# A helical minibinder against a MarR-type protein

Target sequence: MKLTKAQSYARLRDEQFSLFEDYARKHGMNSKSLLVLMWVYHFPSGMTQRQLAERTFSTKQVMQAIIKNYLKKGWVYLEASQLDRRQKIVKLTENGNEQVKELIGPLQRYEAEAMASLSEEQQEQLLAATQAYSQKFKELIENTGDDL

Starting binder sequence: NTEELLDQIFDLFDEIAPMVMKSGNKELKEEFFDLQDDIMARLERNTSEEVLKALKQELEEFKEYVKSQ

Computed backbone of the complex, before any changes:
């Protein structure tokens, strides 16, 4: 039985998602919370809650709840944005960085090594093709909502 | 209010997760994380007080189930 190209792509995407989810669950976290934490760890200069919500495709309300949870755990703190004082920059505390690096460090290395196993041209094509596919799929779903 | 209910839901996540992780019960762990993922997805769609109360109830019932194991 042959899969179409779209079906093959979907299986590969689902597998990658499942691997990320399995890693999160192995460490007692859901995948959304882990993803947010990865972004905060990757940008030590900090990100606003709005930027985090945009990067993780989350609503403002859910992102606020996630960040409030991390504040309670002592993993992050909020700092006023120099560019927009109404917005707060989310940063890891020293304790948060110590707690999270054993979780996030290996995952980031695995992703970097997996990407590096591809040629530079393959990496560029993977990113461009995935972006183009996602944009078209989004357009079709959002513009044809009546064709359920 | 909805902010307080949402805080309580996340508090329940933090309470239950270590219980299932310490249990050594793989099926119980999978049940919890499946429930948590479902709740997170539903929160992305609707955070009305009525929905939040129902989600909190689901988590409280699951917590009691875990305690009974």
């Amino acid at each position: 039985m042959k899969l179409t190209k779209a079906q093959s792509y979907a299986r590969l995407r689902d597998e990658q998602f499942s691997l990320f989810e399995d890693y999160a669950r192995k460490h007692g976290m859901n995948s959304k919370s882990l993803l947010v934490l990865m972004w905060v760890y990757h940008f030590p200069s900090g990100m606003t809650q709005r930027q985090l919500a945009e990067r993780t495709f989350s609503t403002k309300q859910v992102m606020q709840a996630i960040i409030k949870n991390y504040l309670k755990k002592g993993w992050v703190y909020l700092e006023a944005s120099q560019l927009d004082r109404r917005q707060k920059i989310v940063k890891l505390t020293e304790n948060g960085n110590e707690q999270v690096k054993e979780l996030i460090g290996p995952l980031q290395r695995y992703e970097a090594e997996a990407m590096a196993s591809l040629s530079e041209e393959q990496q560029e094509q993977l990113l461009a093709a995935t972006q183009a596919y996602s944009q078209k799929f989004k357009e079709l779903i959002e513009n044809t909502g009546d064709d359920l | 209010n909805t902010e307080e209910l949402l805080d309580q839901i996340f508090d329940l996540f933090d309470e239950i997760a270590p219980m299932v992780m310490k249990s050594g019960n793989k099926e119980l762990k999978e049940e919890f994380f499946d429930l948590q993922d479902d709740i997170m997805a539903r929160l992305e769609r609707n955070t009305s007080e009525e929905v939040l109360k129902a989600l909190k109830q689901e988590l409280e019932e699951f917590k009691e189930y875990v305690k009974s194991q």

The target is an HTH MarR-type domain-containing protein from Lactobacillales. Helix 1 of the 69-residue binder sets F10 against target A65, I66 and N69, and pairs acidic side chains with target K68, K72 and K73. Helix 2 runs along the target from R25 to K32, and its E44 reaches the target loop at S58 and T59.

Every structure and binding outcome here is predicted, and none is measured. Each candidate is made from, and compared with, the best design so far, called the template.

## Helix 2 and the surface around target R25

L6Q/F33A scores far below the starting design. Binder F33 lies against target R25, G28 and M29, whereas alanine touches only R25 and loses the backbone hydrogen bond to it. Binder position 6 is marginal to the interface either way, so the missing ring is the likelier cause.

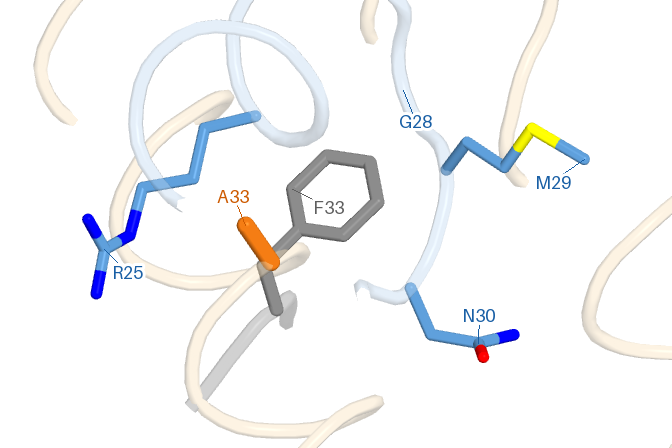
F33A is shown with the old side chain in gray, the new one in orange and target R25, G28, M29 and N30 in blue. Here and below, any dashes link polar atoms that lie close in one sampled model; the description keeps to bonds found in a majority of the models.

With Q36M/D37S, computed binding goes up. Binder D37 forms a salt bridge with target R25 but sits near the like charge of target E21, while neutral serine hydrogen-bonds to both. Binder M36 rests on target N30, as glutamine does. Relief of repulsion is a plausible reason, although neither edit is tested alone. Both enter the template.

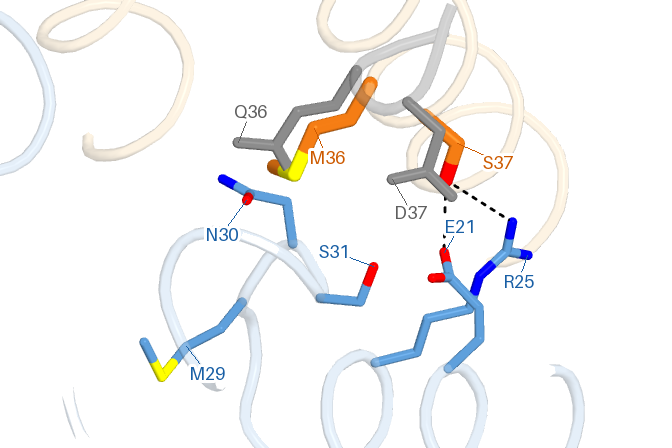
Q36M/D37S is shown beside target E21, R25, M29 and N30.

## The target's S58 loop, lysines and R25

D7E/D11H/E44I is expected to be a much weaker binder. Binder E7 keeps the salt bridge to target K68, but H11 gives up the one to target K72. Isoleucine still meets target S58 and V62, yet lacks glutamate's hydrogen bonds to the loop. Either polar loss could be responsible.

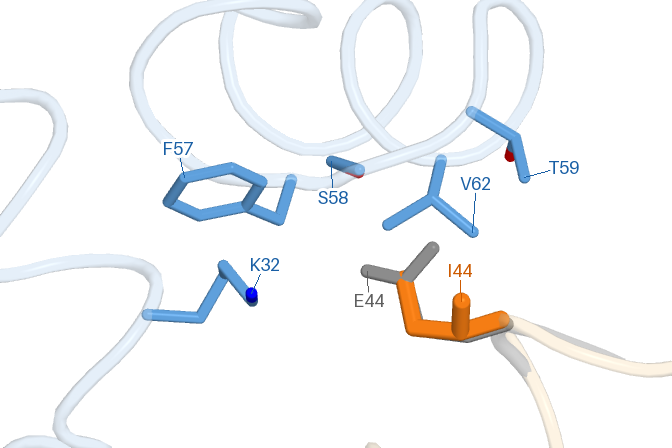
E44I is shown with target S58, T59 and V62.

The predicted effect of F33Y/M40F/E44Y is strongly negative. These edits enlarge the helix 2 side chains facing target R25, N30 and S58, respectively. Crowding is conceivable, but the binder cannot be placed reliably, so the contacts offer no explanation.

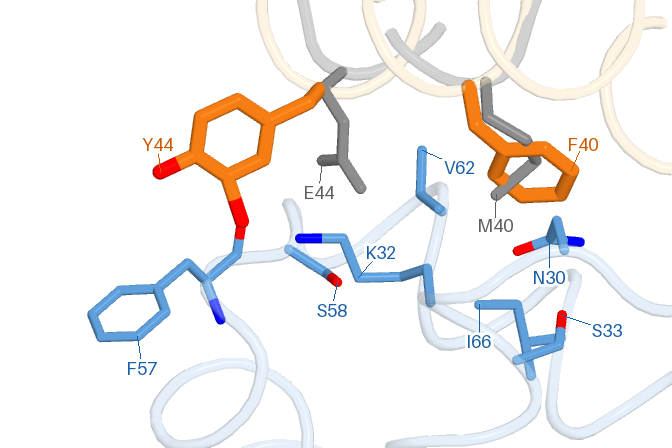
M40F/E44Y is shown near target N30, K32, S58 and V62.

D11Q/D34Q scores far below the template. The neutral amides give up salt bridges to target K72 and R25, and binder F33 and S37 lose their hydrogen bonds to the target. This suggests that polarity cannot replace charge at one or both positions.

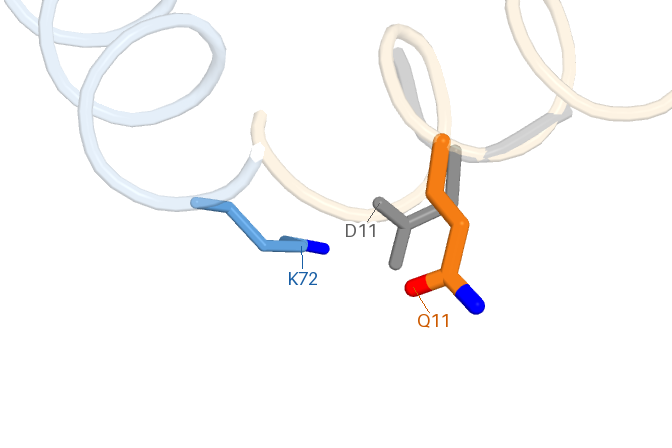
D11Q is shown opposite target K72.

Under E3K/D14P, computed binding goes down sharply. In the template, binder E3 pairs with target K68, and binder D14 with target N69 and K73. The candidate has no dependable modelled complex, so charge repulsion and helix disruption by proline remain conjectures.

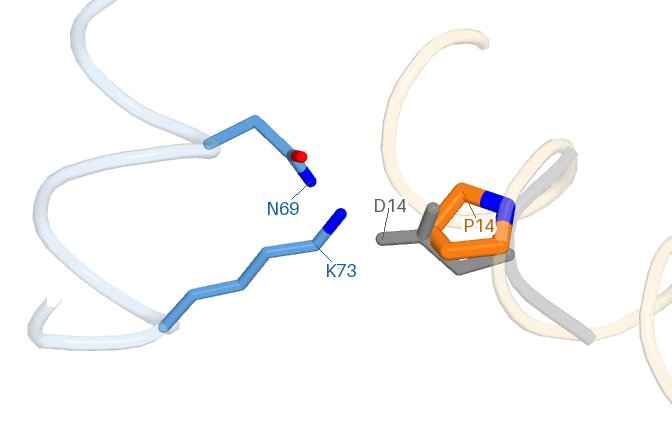
D14P is shown with target N69 and K73.

D7P/D11S/F33L has a large negative predicted effect. Helix 1 loses its salt bridges to target K68 and K72, including that of the unedited binder E3. Leucine stays against target R25, without the backbone hydrogen bond or the contact with target G28. The cost may be spread over both helices.

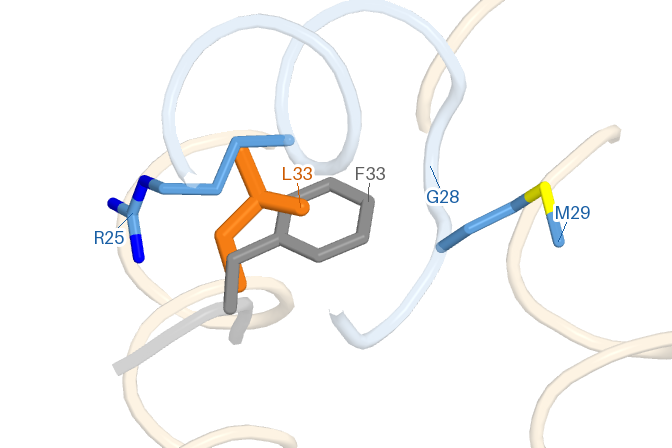
F33L is shown beside target R25, G28 and M29.

D7W/E44T is expected to be a far weaker binder. Tryptophan lies against target K68 and gains a hydrogen bond to target N69, but the salt bridges to K68 disappear. Threonine only grazes target T59 and appears too short to hold the loop.

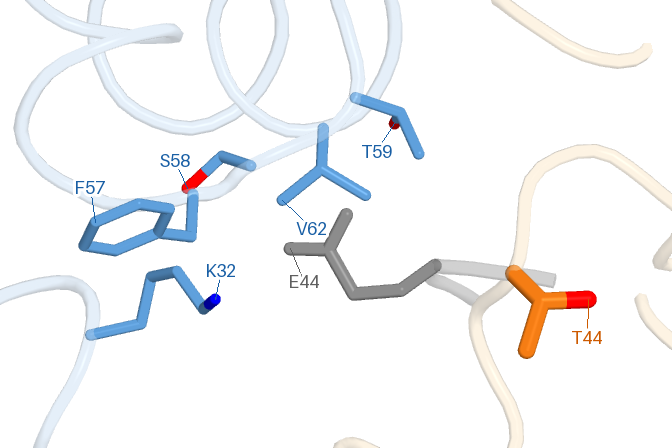
E44T is shown near target S58, T59 and V62.

For D14N/E30V/E44A, computed binding goes down steeply. The edits remove the binder carboxylates that engage target K73 and the S58 loop, along with a peripheral one near target R25. Those losses may matter, but the predicted placement is too uncertain to show new contacts.

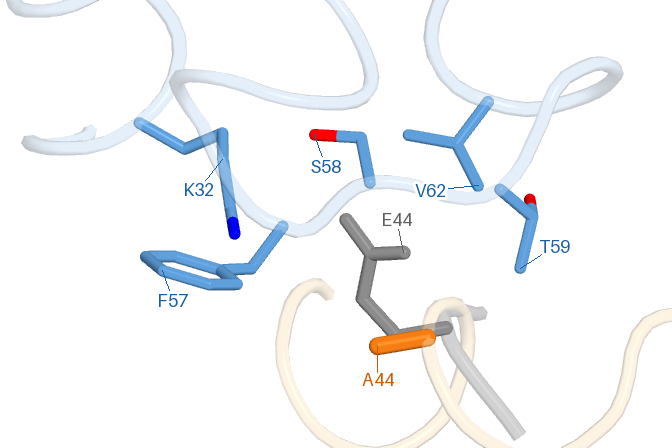
E44A is shown with target S58, T59 and V62.

## Helix 1 along target G28 and A65

M21L/E31Q/V66A scores above the template. Binder L21, like methionine, only skims the target around R25 to G28. Binder positions 31, in helix 2, and 66, in helix 3, have no persistent target contact before or after. The unedited binder A17 now settles against target G28, which may reflect a better fit, though the contacts do not single out an edit. All three are carried forward.

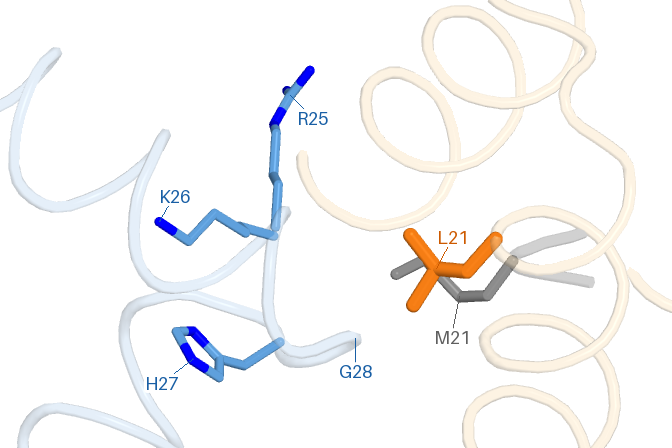
M21L is shown alongside target R25, K26, H27 and G28.

The predicted effect of D7E/F10Y is strongly negative. Binder E7 keeps target K68 and adds a salt bridge to target K72, while tyrosine retains phenylalanine's contacts with target A65, I66 and N69. The contacts therefore do not explain the drop, although burying a hydroxyl against this largely nonpolar patch could be costly.

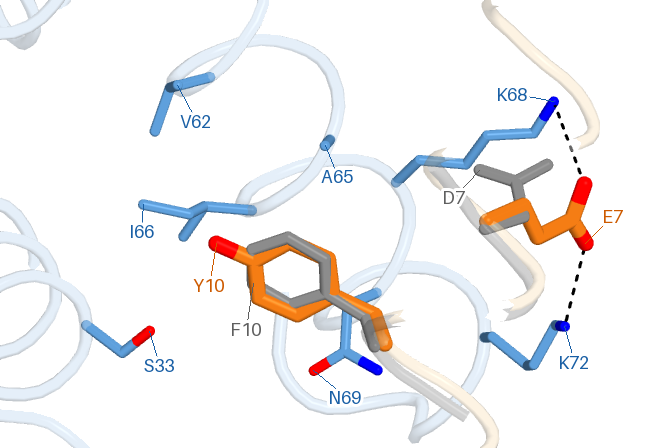
D7E/F10Y is shown with target A65, I66, K68, N69 and K72.

## The target loop and the flanking helices

A17Q/E44M is expected to be a much weaker binder. Glutamine preserves the contact with target G28. Methionine lies against target S58 and V62 without glutamate's hydrogen bonds, and binder F33 and S37 lose theirs to target R25. As with isoleucine, nonpolar contact at the loop seems insufficient.

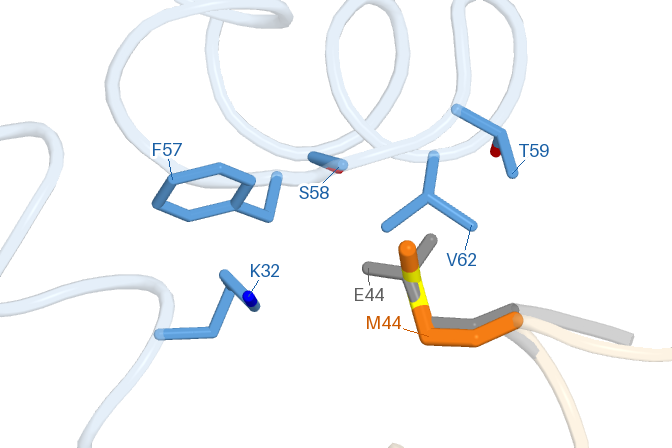
E44M is shown beside target S58, T59 and V62.

E30Y/M40E/E44L scores far below the template. A charge replaces the methionine that rests on target N30 and K32, leucine removes the carboxylate at the loop, and tyrosine adds bulk near target R25. No reliable binding arrangement emerges to tell these effects apart.

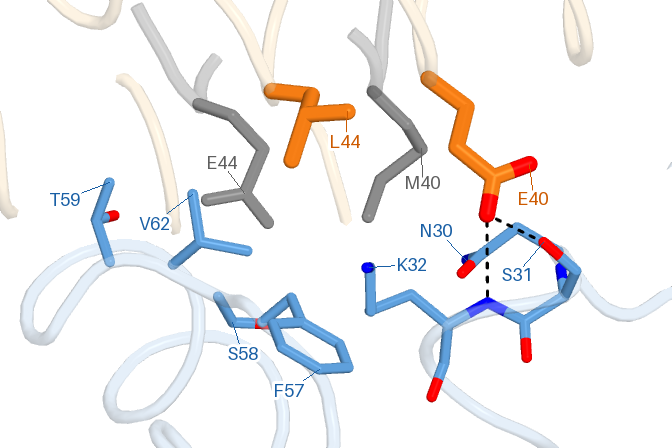
M40E/E44L is shown with target N30, K32, S58 and T59.

With D14H/E44R, computed binding goes down markedly. Histidine removes the negative charge facing target K73, and arginine puts hydrogen-bond donors where the target loop meets an acceptor. Both are plausible mismatches, but the modelled complex is too uncertain to confirm either.

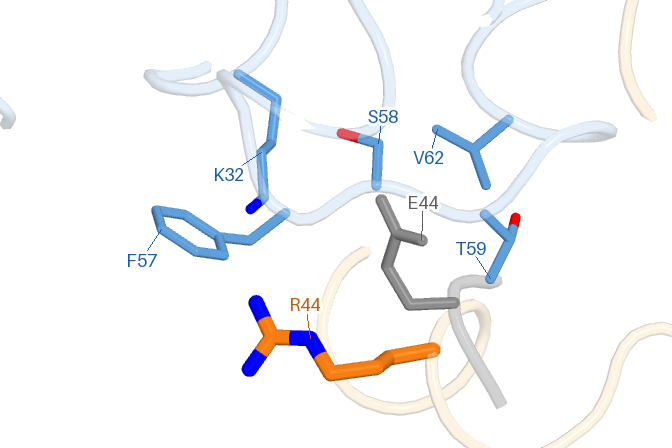
E44R is shown near target K32, S58 and T59.

L6M/E44T has a large negative predicted effect. Methionine keeps leucine's contact with target A65, whereas threonine loses the loop hydrogen bonds and scarcely reaches target T59 and V62. Because no other contacts change, this is the clearest suggestion that binder E44 matters, although the edit is not isolated.

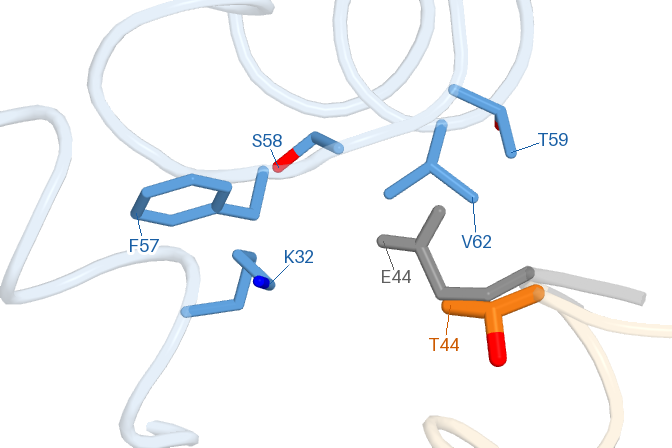
E44T is shown facing target S58, T59 and V62.

D7K/M36T scores far below the template. Lysine forfeits the salt bridge to target K68 and brings a positive charge close to target K72. Threonine loses the contacts that binder M36 makes with target M29 and N30, and binder A17 leaves target G28. Repulsion and lost packing may both contribute.

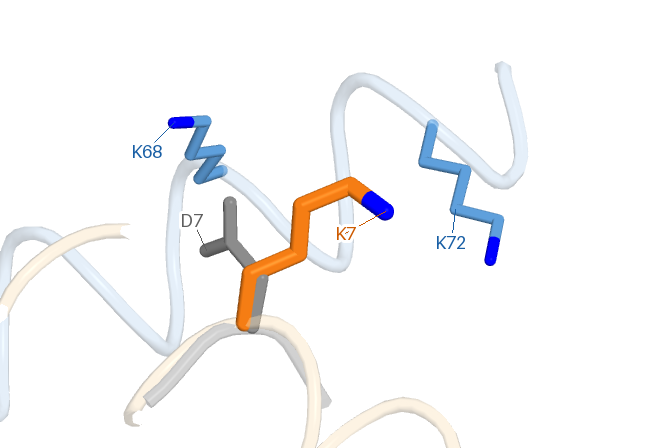
D7K is shown with target K68 and K72.

## The interface as a whole

The best design carries M21L/E31Q/Q36M/D37S/V66A. It is expected to be a stronger binder than the starting design, and its interface is predicted with confidence.

Its sequence is: NTEELLDQIFDLFDEIAPMVLKSGNKELKEQFFDLMSDIMARLERNTSEEVLKALKQELEEFKEYAKSQ

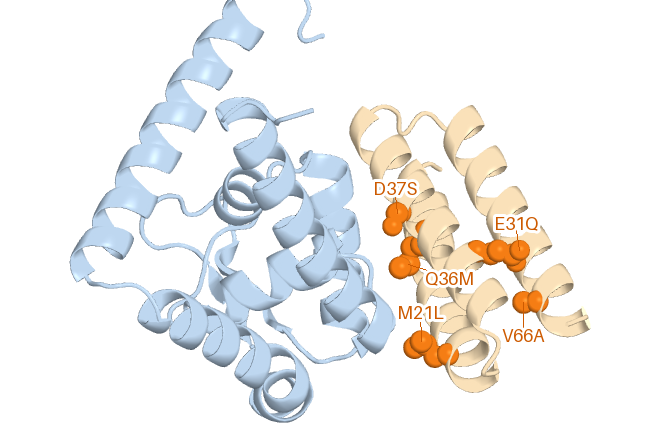
The whole complex is shown with the target in pale blue, the binder in pale orange and side chains that differ from the start as orange spheres.

On binder helix 1, the predictions favor acidic E3, D7, D11 and D14 opposite target K68, K72 and K73. They surround the binder's nonpolar F10, which covers target A65 and I66.

On binder helix 2, they favor phenylalanine at 33 and an acid at 34 against target R25, methionines at 36 and 40 around target N30, and a small, neutral hydrogen-bonding residue at 37 between target E21 and R25. Binder E44 appears to have both the reach and the chemistry for target S58 and T59: every candidate replacing it scores far lower, though always alongside other edits.

The predictions argue against neutralizing or reversing the acids that face the target's lysines, putting proline in helix 1, and replacing binder F10 or F33. Change appears best tolerated at the rim, away from the interface, or where a binder charge faces a like charge on the target.